The target was a thiamine-binding protein domain-containing protein from Bacillaceae: MSTVLAGIQLLPNLKEDHTGGMIDHSLQLVEKSGLRYEVGPLETVVEGDLDSVMSLIQSIQEDAIQTGADELLSHVKIHYRKDGVSFEDKK

The starting antibody Fv, numbered sequentially along its heavy (HC) and light (LC) chains, was: VH: EVQLVQSGAEVKKPGESLKISCKGSGYKYTIYIIGWVRQMPGKGLEWMGMIMVNSGFARYSPSFQGQVTISADKSITTAYLQWSSLKASDTAMYYCARDSNGGDDEYFSPWGQGTLVTVSS VL: DIVMTQTPLSSPVTLGQPASISCRSSQSILAVYGINYLSWLQQRPGQPPRLLIYKASNRASGVPDRFSGSGAGTDFTLKISRVEAEDVGVYYCMQDTRAPVTFGGGTKVEIK

Backbone model:
Amino acid sequence: MSTVLAGIQLLPNLKEDHTGGMIDHSLQLVEKSGLRYEVGPLETVVEGDLDSVMSLIQSIQEDAIQTGADELLSHVKIHYRKDGVSFEDKK
Amino acid sequence: EVQLVQSGAEVKKPGESLKISCKGSGYKYTIYIIGWVRQMPGKGLEWMGMIMVNSGFARYSPSFQGQVTISADKSITTAYLQWSSLKASDTAMYYCARDSNGGDDEYFSPWGQGTLVTVSS
Amino acid sequence: DIVMTQTPLSSPVTLGQPASISCRSSQSILAVYGINYLSWLQQRPGQPPRLLIYKASNRASGVPDRFSGSGAGTDFTLKISRVEAEDVGVYYCMQDTRAPVTFGGGTKVEIK
């Protein structure tokens, strides 16, 4: 499977942005996933095969609800190319 | 109170398949990470990989990639470690441990009691 | 992979005396939010590992206050202020900041 880049920004209970668009414990899940990632000012970008990235996004969203949010708005952008996309492609 | 209970000891021959289990109880949350750790006789601890039980996201140590399969059934809060063809070198104690699910301060706690796997001809 | 190096490999100790175990990582294990996900585990003879210390210095639930952890970045220490008979076992450091999770080689604490 080719790799994708996914930009992820979470808004729990439609409230203030968190660092890099991520709740602290959700970013811990990103780190423990072992996928490459970069924390930006507005969102966190993750690189991996599509199945892994989508599974991680599922875990992050469900974790946010489980740990206190009554609702969650998730902004996810996925750059998907036939031959793959990596951080190196986005210089 | 969270507990992890592993399936019982196994005695197998080389080439046989095996699936051992780690069942959680007392979970406060539905999202958690289960890690699998090998301890060969008289040796230290080796992380084999992990699974995020809710989504099925699995990650393997490079040393174990392609050697085992980690899976889960969230409906019964159980994680599995599986070999398609056992080798004598797979003889070891296998532990599961709960890792952080993003909401807990403690991680790698609790540990299962261990499953001893003995592979001999 | 982050290599975790423990010293000493063996620590024979007189009852009631202190023990100190060092753990060094091959690179910083400081996570994005400034947390070191460094743990200390105890494995008593014939038992599974048990969490003692997490996030470098926090005692896990039920762990006596004679156990303390310190350190940051690449250098970490576990101290037992007064070794008791039940403290016999092997102690491991572990980093959980970056996959793959890696363990130190272990330090055997025993009563001399």

All structures and binding effects were predicted by computer, not measured.

The first variant carried LC Y33V in CDR-L1, where the tyrosine had rested against target T19, D24 and L27. It came out ahead in the prediction and was kept. The valine still reached target D24 and L27, and neighbouring LC V32 gained a backbone hydrogen bond to target E31. The smaller side chain may have let the loop settle against the helix.

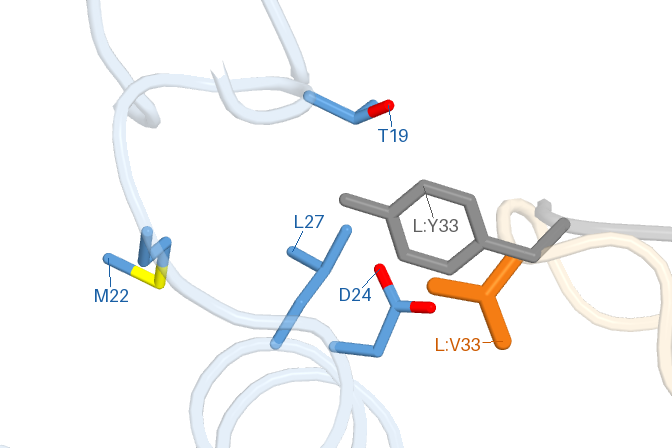
LC Y33V beside target T19, M22, D24 and L27, with the old side chain gray, the new one orange and target residues blue. Only one of the repeated predictions is pictured each time, with dashes for its possible hydrogen bonds; the text counts only contacts that most of the models share.

HC N101W replaced a CDR-H3 asparagine that only grazed target Q66. The prediction put it ahead, making it the best design so far. The tryptophan also just brushed Q66, so its own contacts did not explain the gain, although LC D96 and LC A99 picked up backbone hydrogen bonds to target K32.

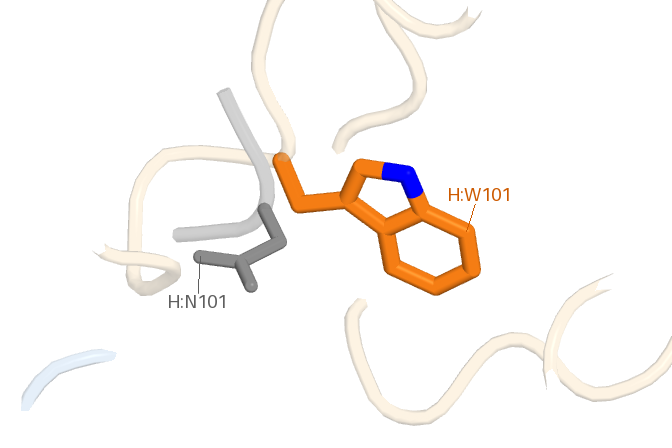
HC N101W, with no target residue near enough to be drawn.

In CDR-L3, LC R98E reversed the charge of an arginine that lay against target E31 and formed a salt bridge with it. This variant fell far behind in the prediction and was dropped. The glutamate found no steady partner, and LC V32 lost its packing against target L27 and E31. Trading attraction to E31 for repulsion was the likely cause.

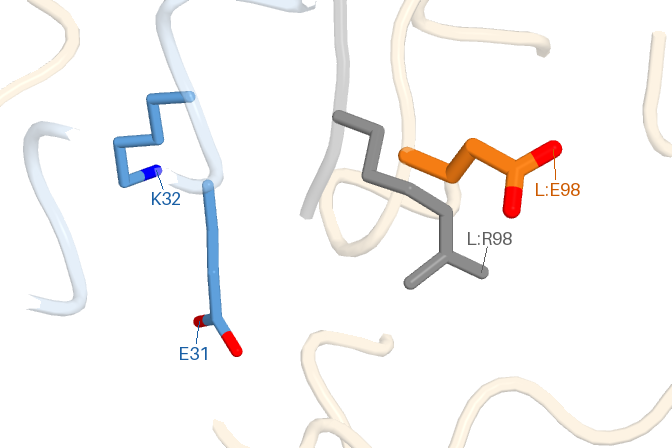
LC R98E with target E31 and K32.

The next variant combined HC S100L, at a CDR-H3 serine that scarcely reached target K32, with LC V33S, at the valine then touching target D24. It came out far behind in the prediction, and neither replacement was kept. The leucine met target H25, Q28, L29 and K32, and the new serine hydrogen-bonded to target E31, but LC V32 lost its backbone bond to E31 and CDR-H2 gave up contacts. Either replacement could have been responsible.

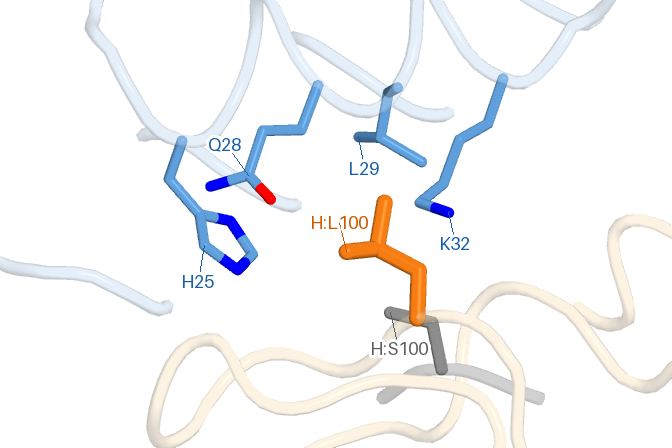
HC S100L from the paired variant, with target H25, Q28, L29 and K32.

HC S100L was then made alone, again replacing the serine at the edge of target K32. The prediction left it far behind the best design so far. The leucine lay against target H25 and L29, while LC R98 lost its packing on target E31 and LC A99 its backbone bond to K32. Added bulk here may have disturbed the light chain's fit.

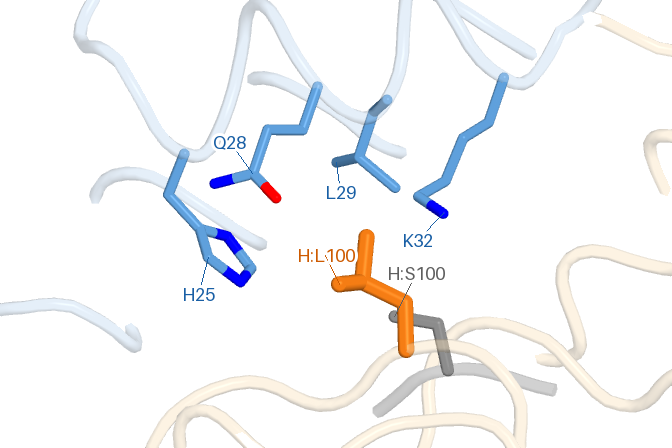
HC S100L alone, with target H25, Q28, L29 and K32.

Another variant paired HC S100L with HC A58I, at a CDR-H2 alanine with no steady target contact. This pair came out ahead in the prediction, and both were carried forward. The leucine now touched target Q28, the isoleucine stayed out of steady contact, and LC D96 lost its backbone bond to target K32. Since the leucine alone had fared poorly, HC A58I made the difference in this setting, perhaps by adjusting how the loops sat. The contacts did not show how, and HC A58I was not tested alone.

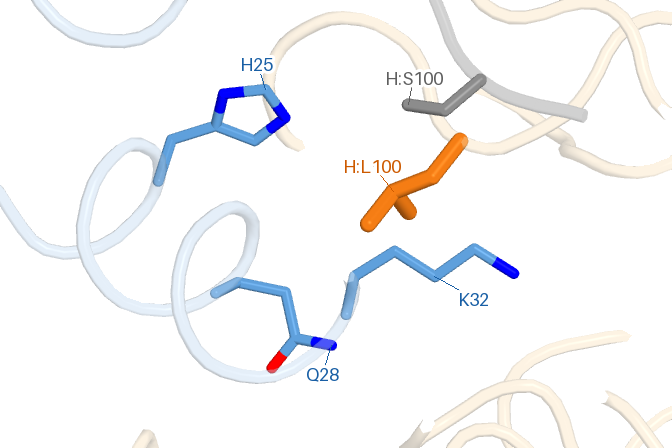
HC S100L from the variant with HC A58I, beside target H25, Q28 and K32.

HC S55A and LC A31G came together. The CDR-H2 serine had hydrogen-bonded to target S59 and the backbone of target S55 and touched target Q58, while the CDR-L1 alanine skimmed target Q28 and E31. The variant landed far behind in the prediction and was set aside. HC A55 made only glancing contact, the glycine made no steady contact, and HC N54 lost hydrogen bonds to target Q58 and S59. Removing the hydroxyl plausibly unravelled a polar network, though a more flexible CDR-L1 could also have contributed.

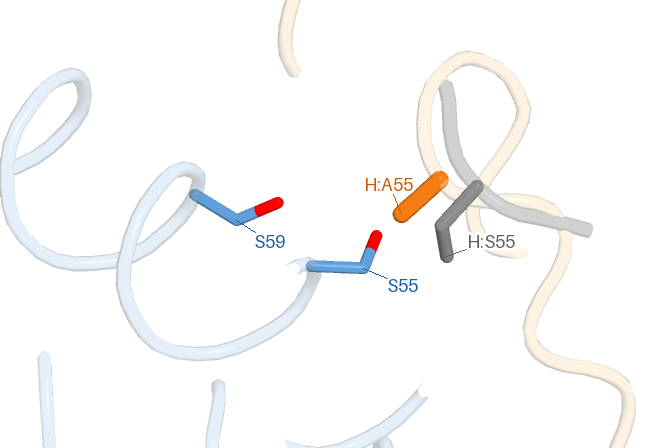
HC S55A with target S55 and S59, the old binder overlaid on the new pose.

LC T97E changed a CDR-L3 threonine that touched target E31 and made a backbone hydrogen bond to target Q28. In the prediction it trailed far behind, so the threonine stayed. The new carboxylate sat close to E31, and LC V32 lost contacts with target L27 and E31. Like charges probably pushed the surfaces apart.

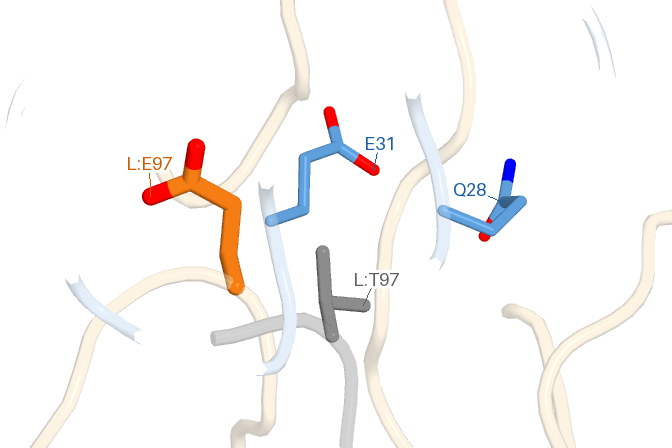
LC T97E with target Q28 and E31.

HC Y29F removed the hydroxyl from a CDR-H1 tyrosine resting on target Q66. It came out about level in the prediction and was not adopted. The phenylalanine had no steady target contact, while LC D96 regained its backbone bond to target K32. The tyrosine's contact was apparently either minor or compensated.

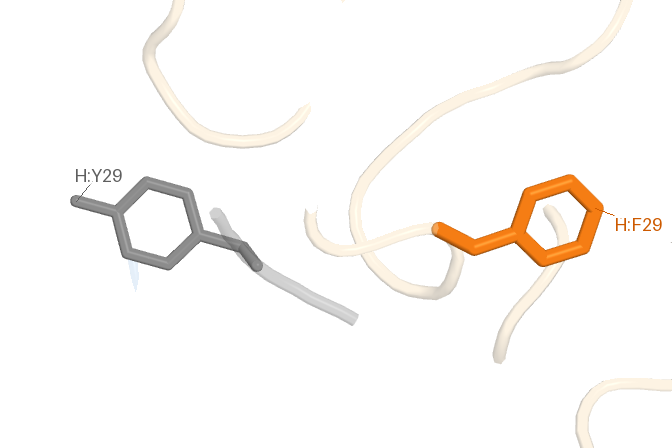
HC Y29F, the old binder overlaid on the new pose, with no target residue near enough to be drawn.

HC S55N and HC F57L altered both the hydrogen-bonding CDR-H2 serine and a phenylalanine spread across target S33, L35, S52, S55 and L56. The prediction placed this variant far behind, and it was discarded. The asparagine kept a bond to target S59, but the leucine reached only S52, and HC N54 lost bonds to target Q58 and E62. Lost ring packing and disturbed polar geometry were both plausible causes.

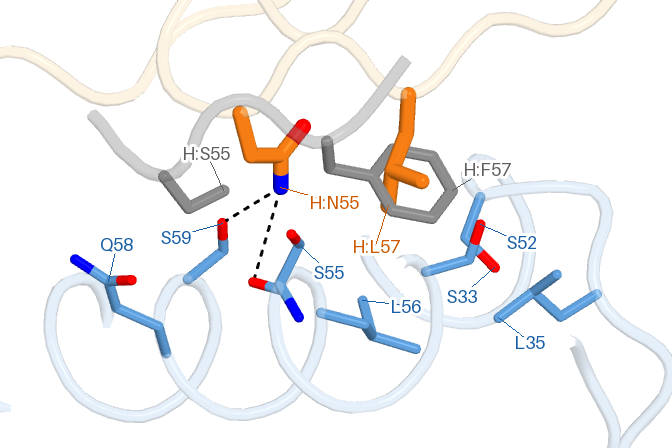
HC F57L and HC S55N with target S33, L35, S52, S55, L56, Q58 and S59.

HC F57W enlarged that same phenylalanine, alongside HC M50Y at a CDR-H2 methionine touching target K32 and S33. Together they came out far behind the best design so far in the prediction. The tyrosine hydrogen-bonded to the backbone of K32, but the tryptophan contacted only target S33 and S52, and HC N54 and HC S55 lost hydrogen bonds. One or both rings may have been too large for the loop to stay seated.

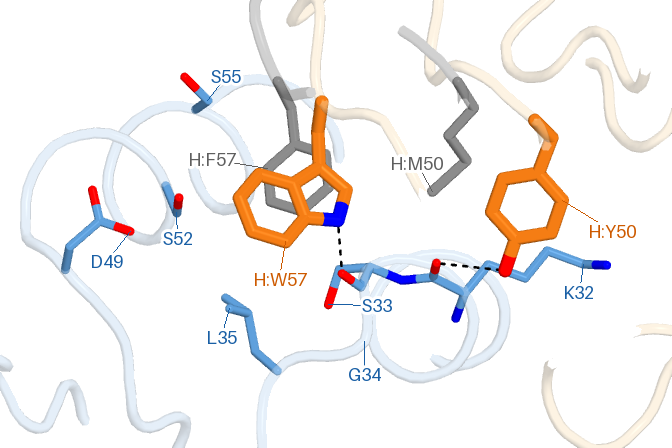
HC F57W and HC M50Y with target K32, S33, G34, L35, D49, S52 and S55.

LC R98F put a neutral ring in place of the arginine paired with target E31. It ended up behind in the prediction and was not kept. The phenylalanine made no steady target contact, and LC A99 lost its backbone bond to target K32. Taken with LC R98E, this suggested that the salt bridge itself mattered, beyond simply avoiding repulsion.

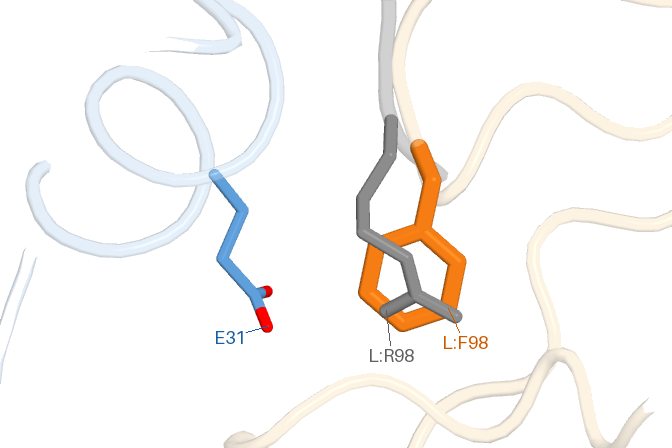
LC R98F with target E31.

LC A31N revisited the CDR-L1 alanine that lightly touched target Q28 and E31. Coming out ahead in the prediction, it became the best design so far. The asparagine hydrogen-bonded to Q28, although LC Y37 stopped packing there. HC M52 gained contacts with target L29 and S33, and HC W101 a backbone bond to target H25. The amide probably gave Q28 a polar partner that a methyl group could not provide.

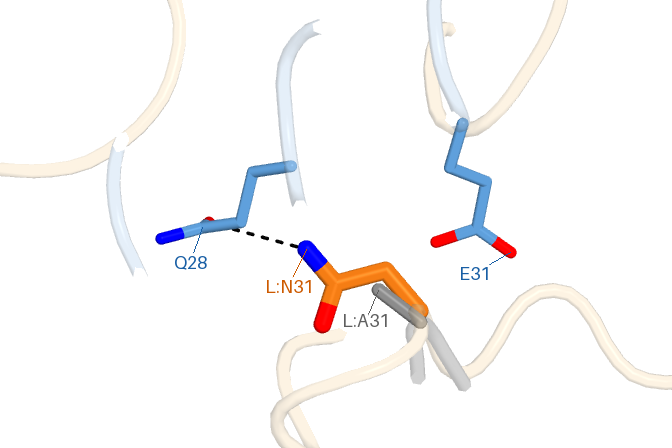
LC A31N with target Q28 and E31.

HC M50N put a shorter, polar residue in place of the methionine then resting on target S33. The variant dropped far behind in the prediction, so the methionine remained. The asparagine hardly reached target K32, and the pose shifted: HC L100 gained contacts, but HC T30 and HC I31 lost backbone bonds to target Q66. Methionine's flexible, nonpolar chain may have helped set the binder's orientation.

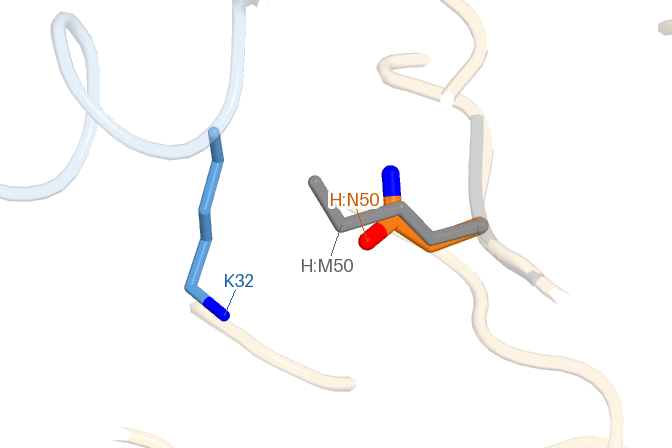
HC M50N with target K32, the old binder overlaid on the new pose.

HC G56R and HC R59I were combined in CDR-H2, where the glycine brushed target S55 and the arginine lay against target G34 and hydrogen-bonded to its backbone. The pair came out far behind in the prediction and was dropped. The new arginine still only brushed target S55, the isoleucine touched target S33 instead of G34, and HC T30, HC I33 and HC M50 lost contacts. Losing the G34 bond may have hurt, as may losing glycine's backbone freedom.

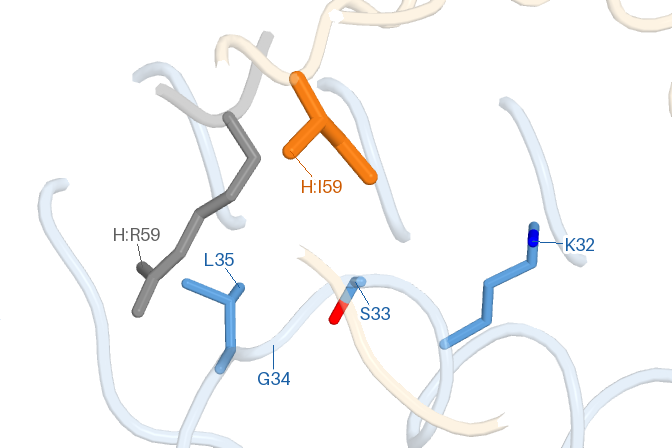
HC R59I with target K32, S33, G34 and L35.

The best design overall carried HC A58I, HC S100L, HC N101W, LC A31N and LC Y33V. It came out far ahead of the start in the prediction, with a confidently modelled interface.

Its sequence was: VH: EVQLVQSGAEVKKPGESLKISCKGSGYKYTIYIIGWVRQMPGKGLEWMGMIMVNSGFIRYSPSFQGQVTISADKSITTAYLQWSSLKASDTAMYYCARDLWGGDDEYFSPWGQGTLVTVSS VL: DIVMTQTPLSSPVTLGQPASISCRSSQSILNVVGINYLSWLQQRPGQPPRLLIYKASNRASGVPDRFSGSGAGTDFTLKISRVEAEDVGVYYCMQDTRAPVTFGGGTKVEIK

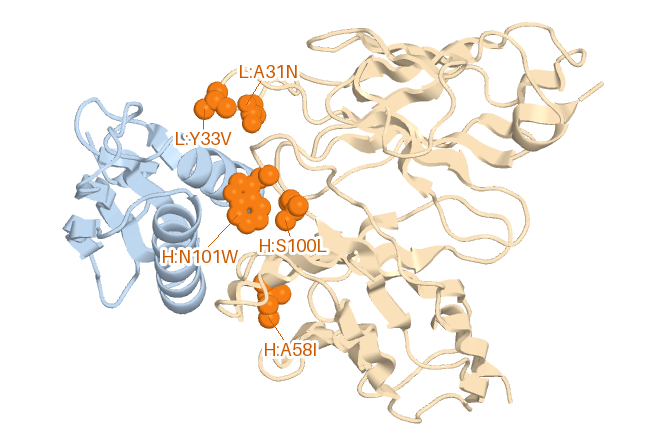
The final complex, with the target pale blue, the binder pale orange and side chains that differ from the start as orange spheres.

The predictions favored a binder that complemented the charges on the target's D24–S33 helix, with LC R98 pairing with target E31, and HC D99 and LC D96 with target K32. Along that helix they preferred an amide at LC 31 for target Q28 and compact nonpolar valine at LC 33, beside the well-packed LC V32. They also favored tryptophan at HC 101, which finally lay against target H25, L29, K32 and D63. Leucine at HC 100 came out ahead only alongside isoleucine at HC 58.

In CDR-H2, the favored design kept methionines at HC 50 and HC 52 and phenylalanine at HC 57 for packing, small polar HC N54 and HC S55 for hydrogen bonds around target S59, and HC R59 for the backbone of target G34. HC T30 and HC I31 held target Q66. The predictions argued against acidic residues near target E31, losing the positive charge at LC 98, a short polar residue at HC 50, and paired replacements that resized the contacting side chains of CDR-H2.